The starting design was a 63-residue helical minibinder that rested its first, third and fourth helices against adenylate kinase.

Target sequence: MSNQTNSGLDLVLLGAPGSGKGTQAKQLSQQLELQHVATGDLFRENLKNNTELGQLAKTFMDKGELVPDDVTQKMVKERLSRPDISNGFILDGFPRTLPQAEALTEILKGLDRKLKGVLYINVSDEEIVQRLSGRLICRSCQTPFHLEFNPPAKEGECDSCGGELYQRDDDNPKTVHNRLDTYHKQTSPLINYYKTMGVLAEIKGEGDMDAITDEMMKVVRKL

Starting binder: QLSPKELLAKALVYGDREAFEELERRIKGMSKSERKEFGRKFYMTAELFGDEEILDYLFSLQQ

Here is the predicted structure of the unmutated complex.
Amino acid sequence: MSNQTNSGLDLVLLGAPGSGKGTQAKQLSQQLELQHVATGDLFRENLKNNTELGQLAKTFMDKGELVPDDVTQKMVKERLSRPDISNGFILDGFPRTLPQAEALTEILKGLDRKLKGVLYINVSDEEIVQRLSGRLICRSCQTPFHLEFNPPAKEGECDSCGGELYQRDDDNPKTVHNRLDTYHKQTSPLINYYKTMGVLAEIKGEGDMDAITDEMMKVVRKL
Amino acid sequence: QLSPKELLAKALVYGDREAFEELERRIKGMSKSERKEFGRKFYMTAELFGDEEILDYLFSLQQ
Repeated sequence: MSNQTNSGLDLVLLGAPGSGKGTQAKQLSQQLELQHVATGDLFRENLKNNTELGQLAKTFMDKGELVPDDVTQKMVKERLSRPDISNGFILDGFPRTLPQAEALTEILKGLDRKLKGVLYINVSDEEIVQRLSGRLICRSCQTPFHLEFNPPAKEGECDSCGGELYQRDDDNPKTVHNRLDTYHKQTSPLINYYKTMGVLAEIKGEGDMDAITDEMMKVVRKL
Repeated sequence: QLSPKELLAKALVYGDREAFEELERRIKGMSKSERKEFGRKFYMTAELFGDEEILDYLFSLQQ
């Protein structure tokens, strides 16, 4: 007997801090007409609506403790069980650990779905450090600038409103390098897991953002 | 007056920019060891939300 695949276009997006992952997730979800499922938004929704999972997560958050993986997994499972993802989704911010990746595989199997692709946006550490360590933000209107890529017309002054520009203390190269080291240690098991499954597609995330989106679209269309 | 934890929660859950700026001011008034402990205690919680600015800030407190 033949089995039918009934999976939509189910995607995971991976990328380091500063890789542009969130921007690309939004662009892809819009162009592909997929649901963008971001775990940050799941937590916000559950906390704002005071759901059972939100209340449970809050007890750990209030103590400054790690929210157990099974709470996060249940939020993802509930979200992926809704009918609006029938054509597929782009999952962002989950999985972040190997147990979470294994759980996602089981969640999708229980829904008679499987991942079509895991898109890994690969940006060199050097490029990410430059992107983050040079950014400036207006204190008044929040308009972003960059010392190299989008400098203000007048030093220290917002082009839009004249407000003071500042660089966050945490955007220094040393702090950014330390975050990237932590990210790489956490991410390598995920990359290997998805390579072994044959669903990993690596995208070079350097250069023009629209060109990166076009390359991602080419990769997704071949899935 | 909201506690630093409550200000962090408003920033994470509601995107409350004023709460985050007030949190930063309150943390400046802490000792170095108190700032480091705050960052350590709440970093993993904040990571669930994916707010890169707040994550970078909390990470920096631990340095």

All structures and binding effects described here were predicted by computation, and none was measured. Binder L48 and F49 sat in a hydrophobic patch formed by target F43, L47, M61 and V67, while helix 4 faced a mix of arginines and aspartates. Below, residues belong to the binder unless marked as the target's.

Design 1 made D56H in helix 4. The aspartate had formed salt bridges with target R135 and R179, but lay near target D170 and D171. The edit yielded a binder predicted to grip far more firmly than the start. H56 hydrogen-bonded to the target's D170 backbone and packed against its T175, V176 and R179. Relief of charge repulsion probably outweighed the lost bridges. This became the reference, the best design so far and the base for further edits.

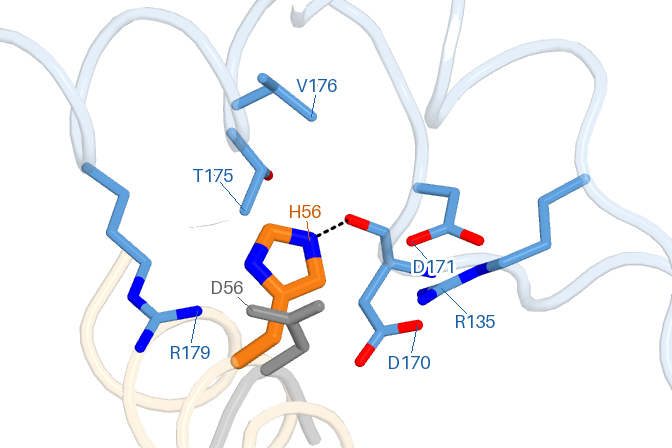
D56H among target R135, D170, D171 and R179, with the old side chain gray, the new one orange and target residues blue. Each close-up shows one of several predicted models, with close polar atoms joined by dashes; the text counts only contacts that most of the models share.

Design 2 made G15R+E47R. Loop residue G15 had no lasting contact, while E47 in helix 3 paired with target R96. Predicted binding improved on the reference, and both edits were kept. R15 formed a salt bridge with target D41 and lay against target R44, whereas R47 faced a like charge. The new bridge may have paid for that repulsion.

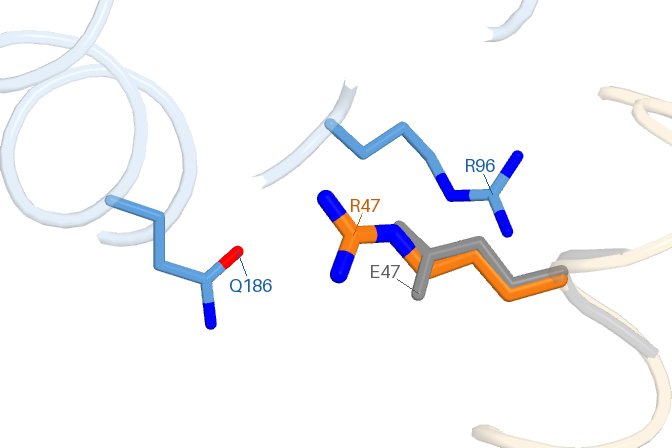
E47R beside target R96 and Q186.

Design 3 made K5N+K41L+S60K, at residues in helices 1, 3 and 4 that had touched target D62, G64 and D170, respectively. Modelled binding deteriorated sharply. K60 gained a bridge to target D169, but N5 and L41 packed less, and helix 2 lost bonds to target Y166 and R168. Those losses plausibly dominated.

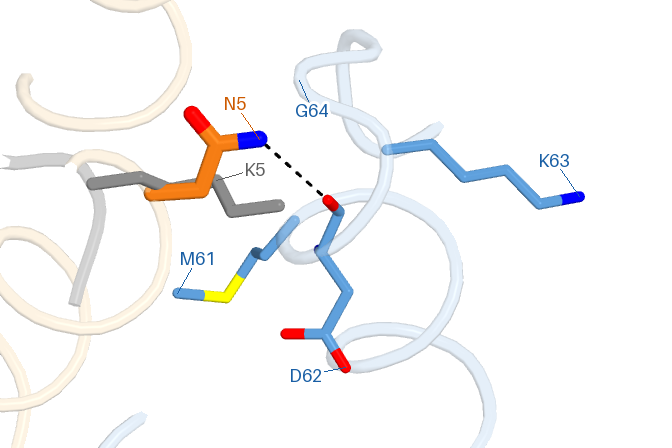
K5N beside target D62 and G64.

Design 4 made V13G+Y57D. V13 in helix 1 had packed against target L47 and K48, and the Y57 backbone had bonded to target D170. The resulting binder was predicted to grip far less firmly and could not be placed reliably. Glycine may have cost packing and helix stability, while aspartate added charge near an acidic loop.

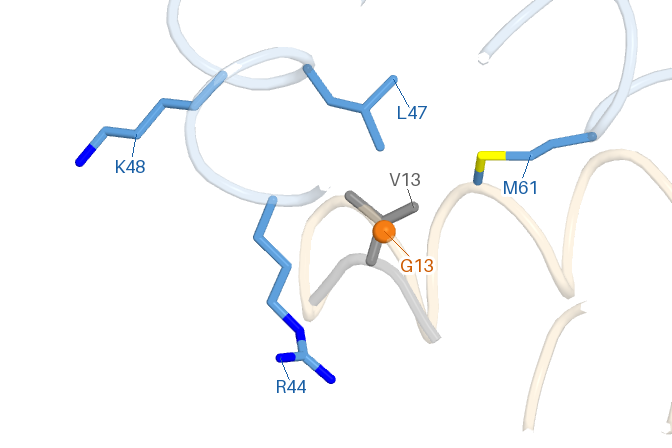
V13G beside target L47 and K48.

Design 5 made S60T alone, where serine had rested against target D170. The prediction was a regression from the reference. T60 also reached target T175, but hydrogen bonds from Y57 to target D170 and from R17 to target Y166 disappeared. The branched side chain perhaps nudged helix 4 out of position.

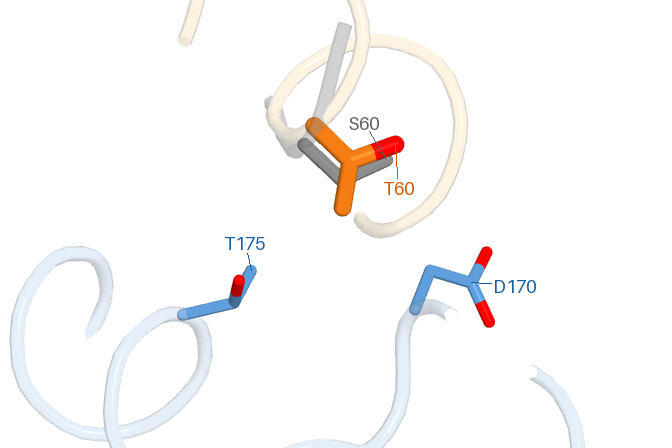
S60T beside target D170 and T175.

Design 6 made R17P+F42M+F49L. R17 had contacted target Q142 and Y166, F42 had touched target G64, and F49 had filled the hydrophobic patch. Computed binding deteriorated greatly, leaving no dependable pose. Proline could have disturbed helix 2, and leucine could have underfilled the patch, but the effects were not separated.

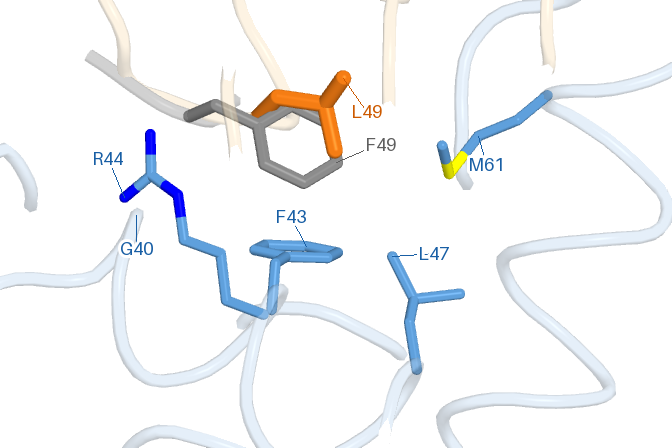
F49L, overlaid on the earlier pose, among target F43, R44, L47 and M61.

Design 7 made L12D+F42Q. L12 in helix 1 had bonded through its backbone to target R44, and F42 in helix 3 had leaned on target G64. The pair gave a binder expected to hold far less firmly, with its placement uncertain. Charge at position 12 may have disrupted the seating of helix 1.

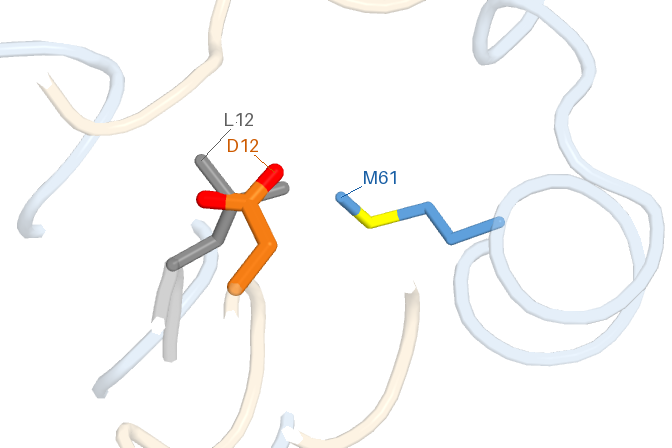
L12D near target M61.

Design 8 made E24V+R47K+L55F. E24 in helix 2 had bridged to target R168, R47 had faced target R96, and L55 had grazed target R179. The model showed a large regression. K47 made a backbone hydrogen bond to target R96, but V24 and F55 had no stable partners, and R17 lost its contacts. Loosening of helix 2 was a likely contributor.

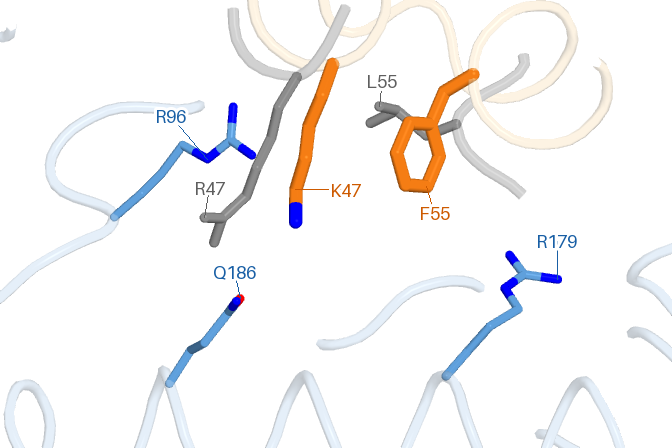
R47K+L55F near target R96, R179 and Q186.

Design 9 made K5L+F42Q+R47E. K5 had bonded to the backbone of target D62, F42 had touched target G64, and R47 had sat near target R96. Predicted binding improved, making this the reference. L5 packed against target G64, Q42 hydrogen-bonded to that glycine's backbone, and E47 regained its bridge to target R96. Better polar pairing probably helped. Because F42Q was tolerated here, L12D became the likelier culprit in design 7.

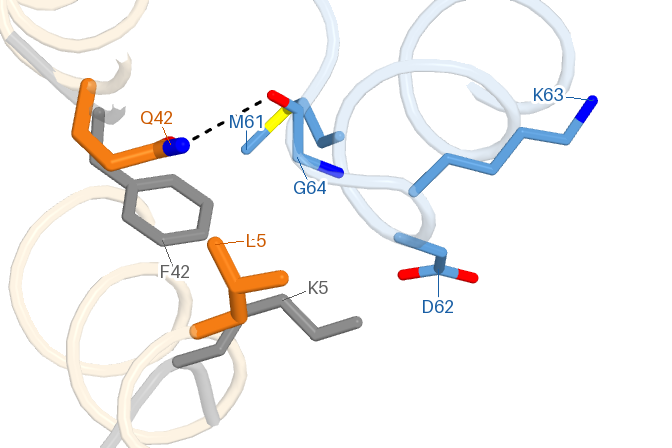
K5L+F42Q beside target D62 and G64.

Design 10 made L12W+E24Y+Y43G, replacing residues that had bonded to target R44, R168 and R179, respectively. The computed grip was far weaker, and no trustworthy pose emerged. Extra bulk at position 12, the loss of arginine partners or a glycine within helix 3 could each have contributed.

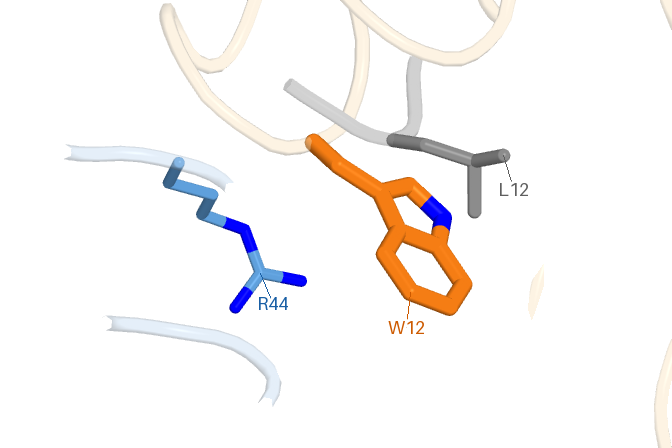
L12W, overlaid on the earlier pose, near target R44.

Design 11 made L12E+T45I. L12 had supplied its backbone bond to target R44, while T45 had only brushed target M61 and E65 through V67. The prediction was a steep regression. E12 kept the bond and I45 packed against target G64 through L66, but the binder shifted, and Q42 and Y57 lost their hydrogen bonds. Either edit might have caused the displacement.

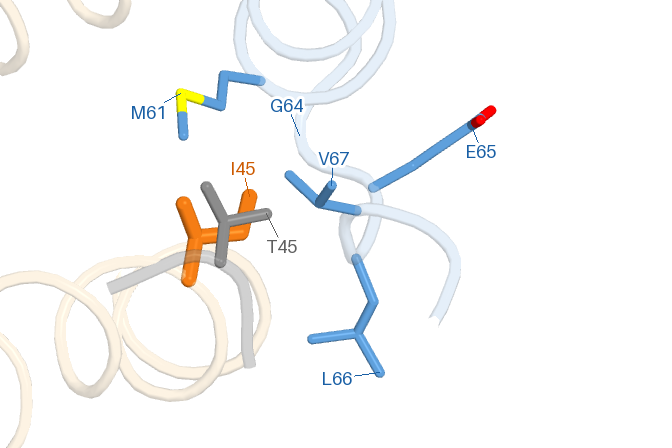
T45I beside target G64, E65 and L66.

Design 12 made M44E+L55A+H56Q. M44 in helix 3 had packed against target L66, L55 had skimmed target R179, and H56 had bonded to the backbone of target D170. Modelled binding improved, and this became the reference. E44 retained the packing and bridged to target R96, while E47 now paired with target R179. Q56 kept the backbone bond and added a hydrogen bond to target R179, which A55 scarcely reached. Fuller pairing of these arginines offered a likely explanation.

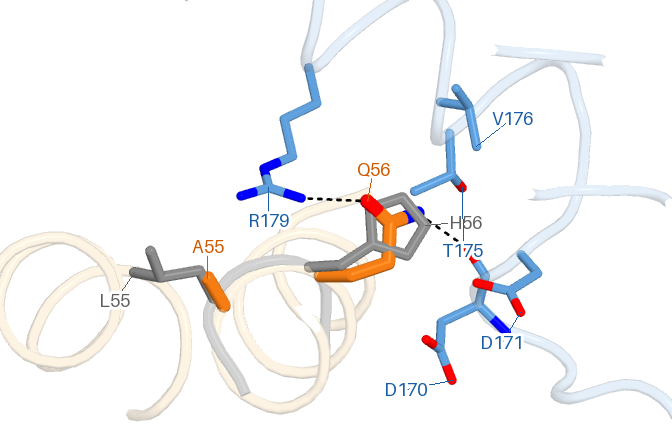
H56Q+L55A near target D170, T175 and R179.

Design 13 made E44N+L48F. E44 had engaged target L66 and R96, and L48 had nestled against target F43 and V67. These edits yielded a binder predicted to grip less firmly. N44 lost the salt bridge, and F48 exchanged target V67 for target L66 and R96. The missing charge or the larger ring could have been responsible.

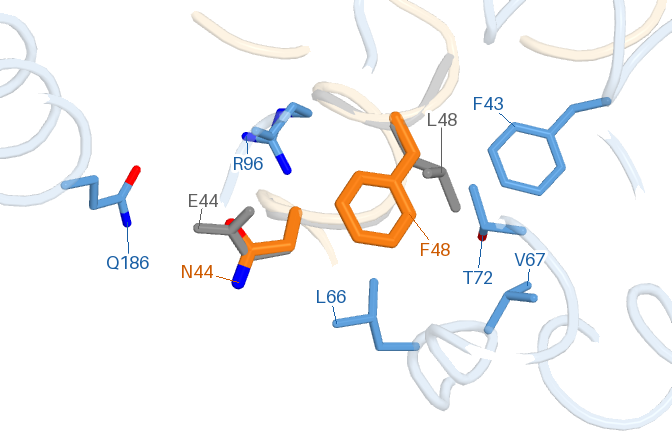
E44N+L48F among target F43, L66, V67 and R96.

Design 14 made R17K+L48N. R17 had hydrogen-bonded to target Q142, and L48 had occupied the hydrophobic patch. Predicted binding was essentially unchanged, so the reference stayed. K17 made only glancing contact, while N48 still touched target F43 and bonded to target R96, perhaps compensating for lost packing.

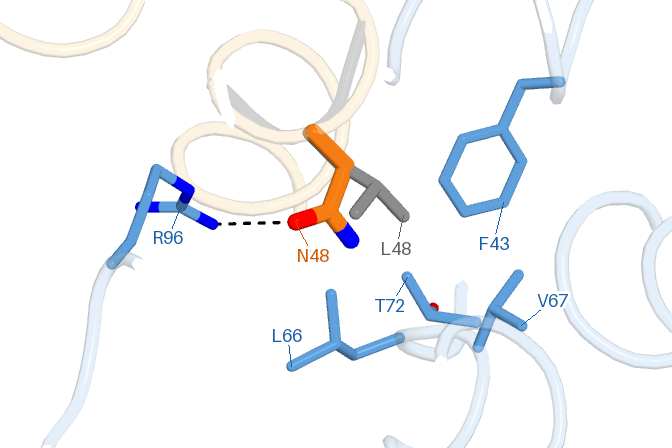
L48N among target F43, V67 and R96.

Design 15 made Y14D+T45H+Q63H. Y14 had packed against target K48, T45 had lightly touched target M61, E65 and L66, and terminal Q63 had bonded to target N178. Computed binding deteriorated severely. H45 gained a bond to the backbone of target E65, but D14 and H63 nearly lost their partners, which seemingly mattered more.

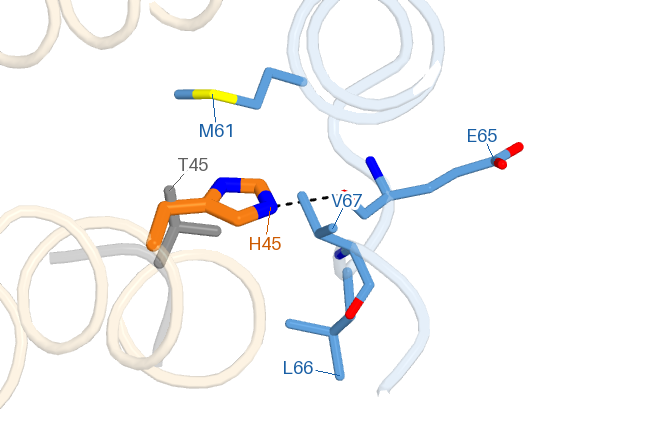
T45H beside target M61, E65 and L66.

Design 12 was the best overall, with a confidently modelled interface and far better predicted binding than the start. It carried K5L+G15R+F42Q+M44E+L55A+D56Q.

Final binder: QLSPLELLAKALVYRDREAFEELERRIKGMSKSERKEFGRKQYETAELFGDEEIAQYLFSLQQ

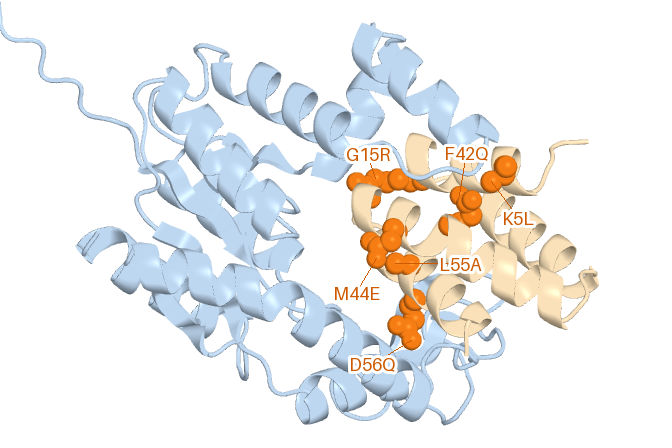
The final complex, with the target pale blue, the binder pale orange and side chains that differ from the start as orange spheres.

For this target, the predictions favored a hydrophobic center surrounded by matched polar groups. V13 and F49 supplied nonpolar packing, while position 48 accepted leucine or, alongside R17K, asparagine. The clearest preference was for histidine or glutamine at position 56, rather than an acid beside target D170 and D171. Grouped edits supported arginine at 15 for target D41, leucine at 5 and glutamine at 42 for target G64, and glutamates at 44 and 47 for target R96 and R179. The predictions argued against enlarging S60 and, less conclusively because the edits came together, against replacing L12, V13, Y14, E24, T45 or F49.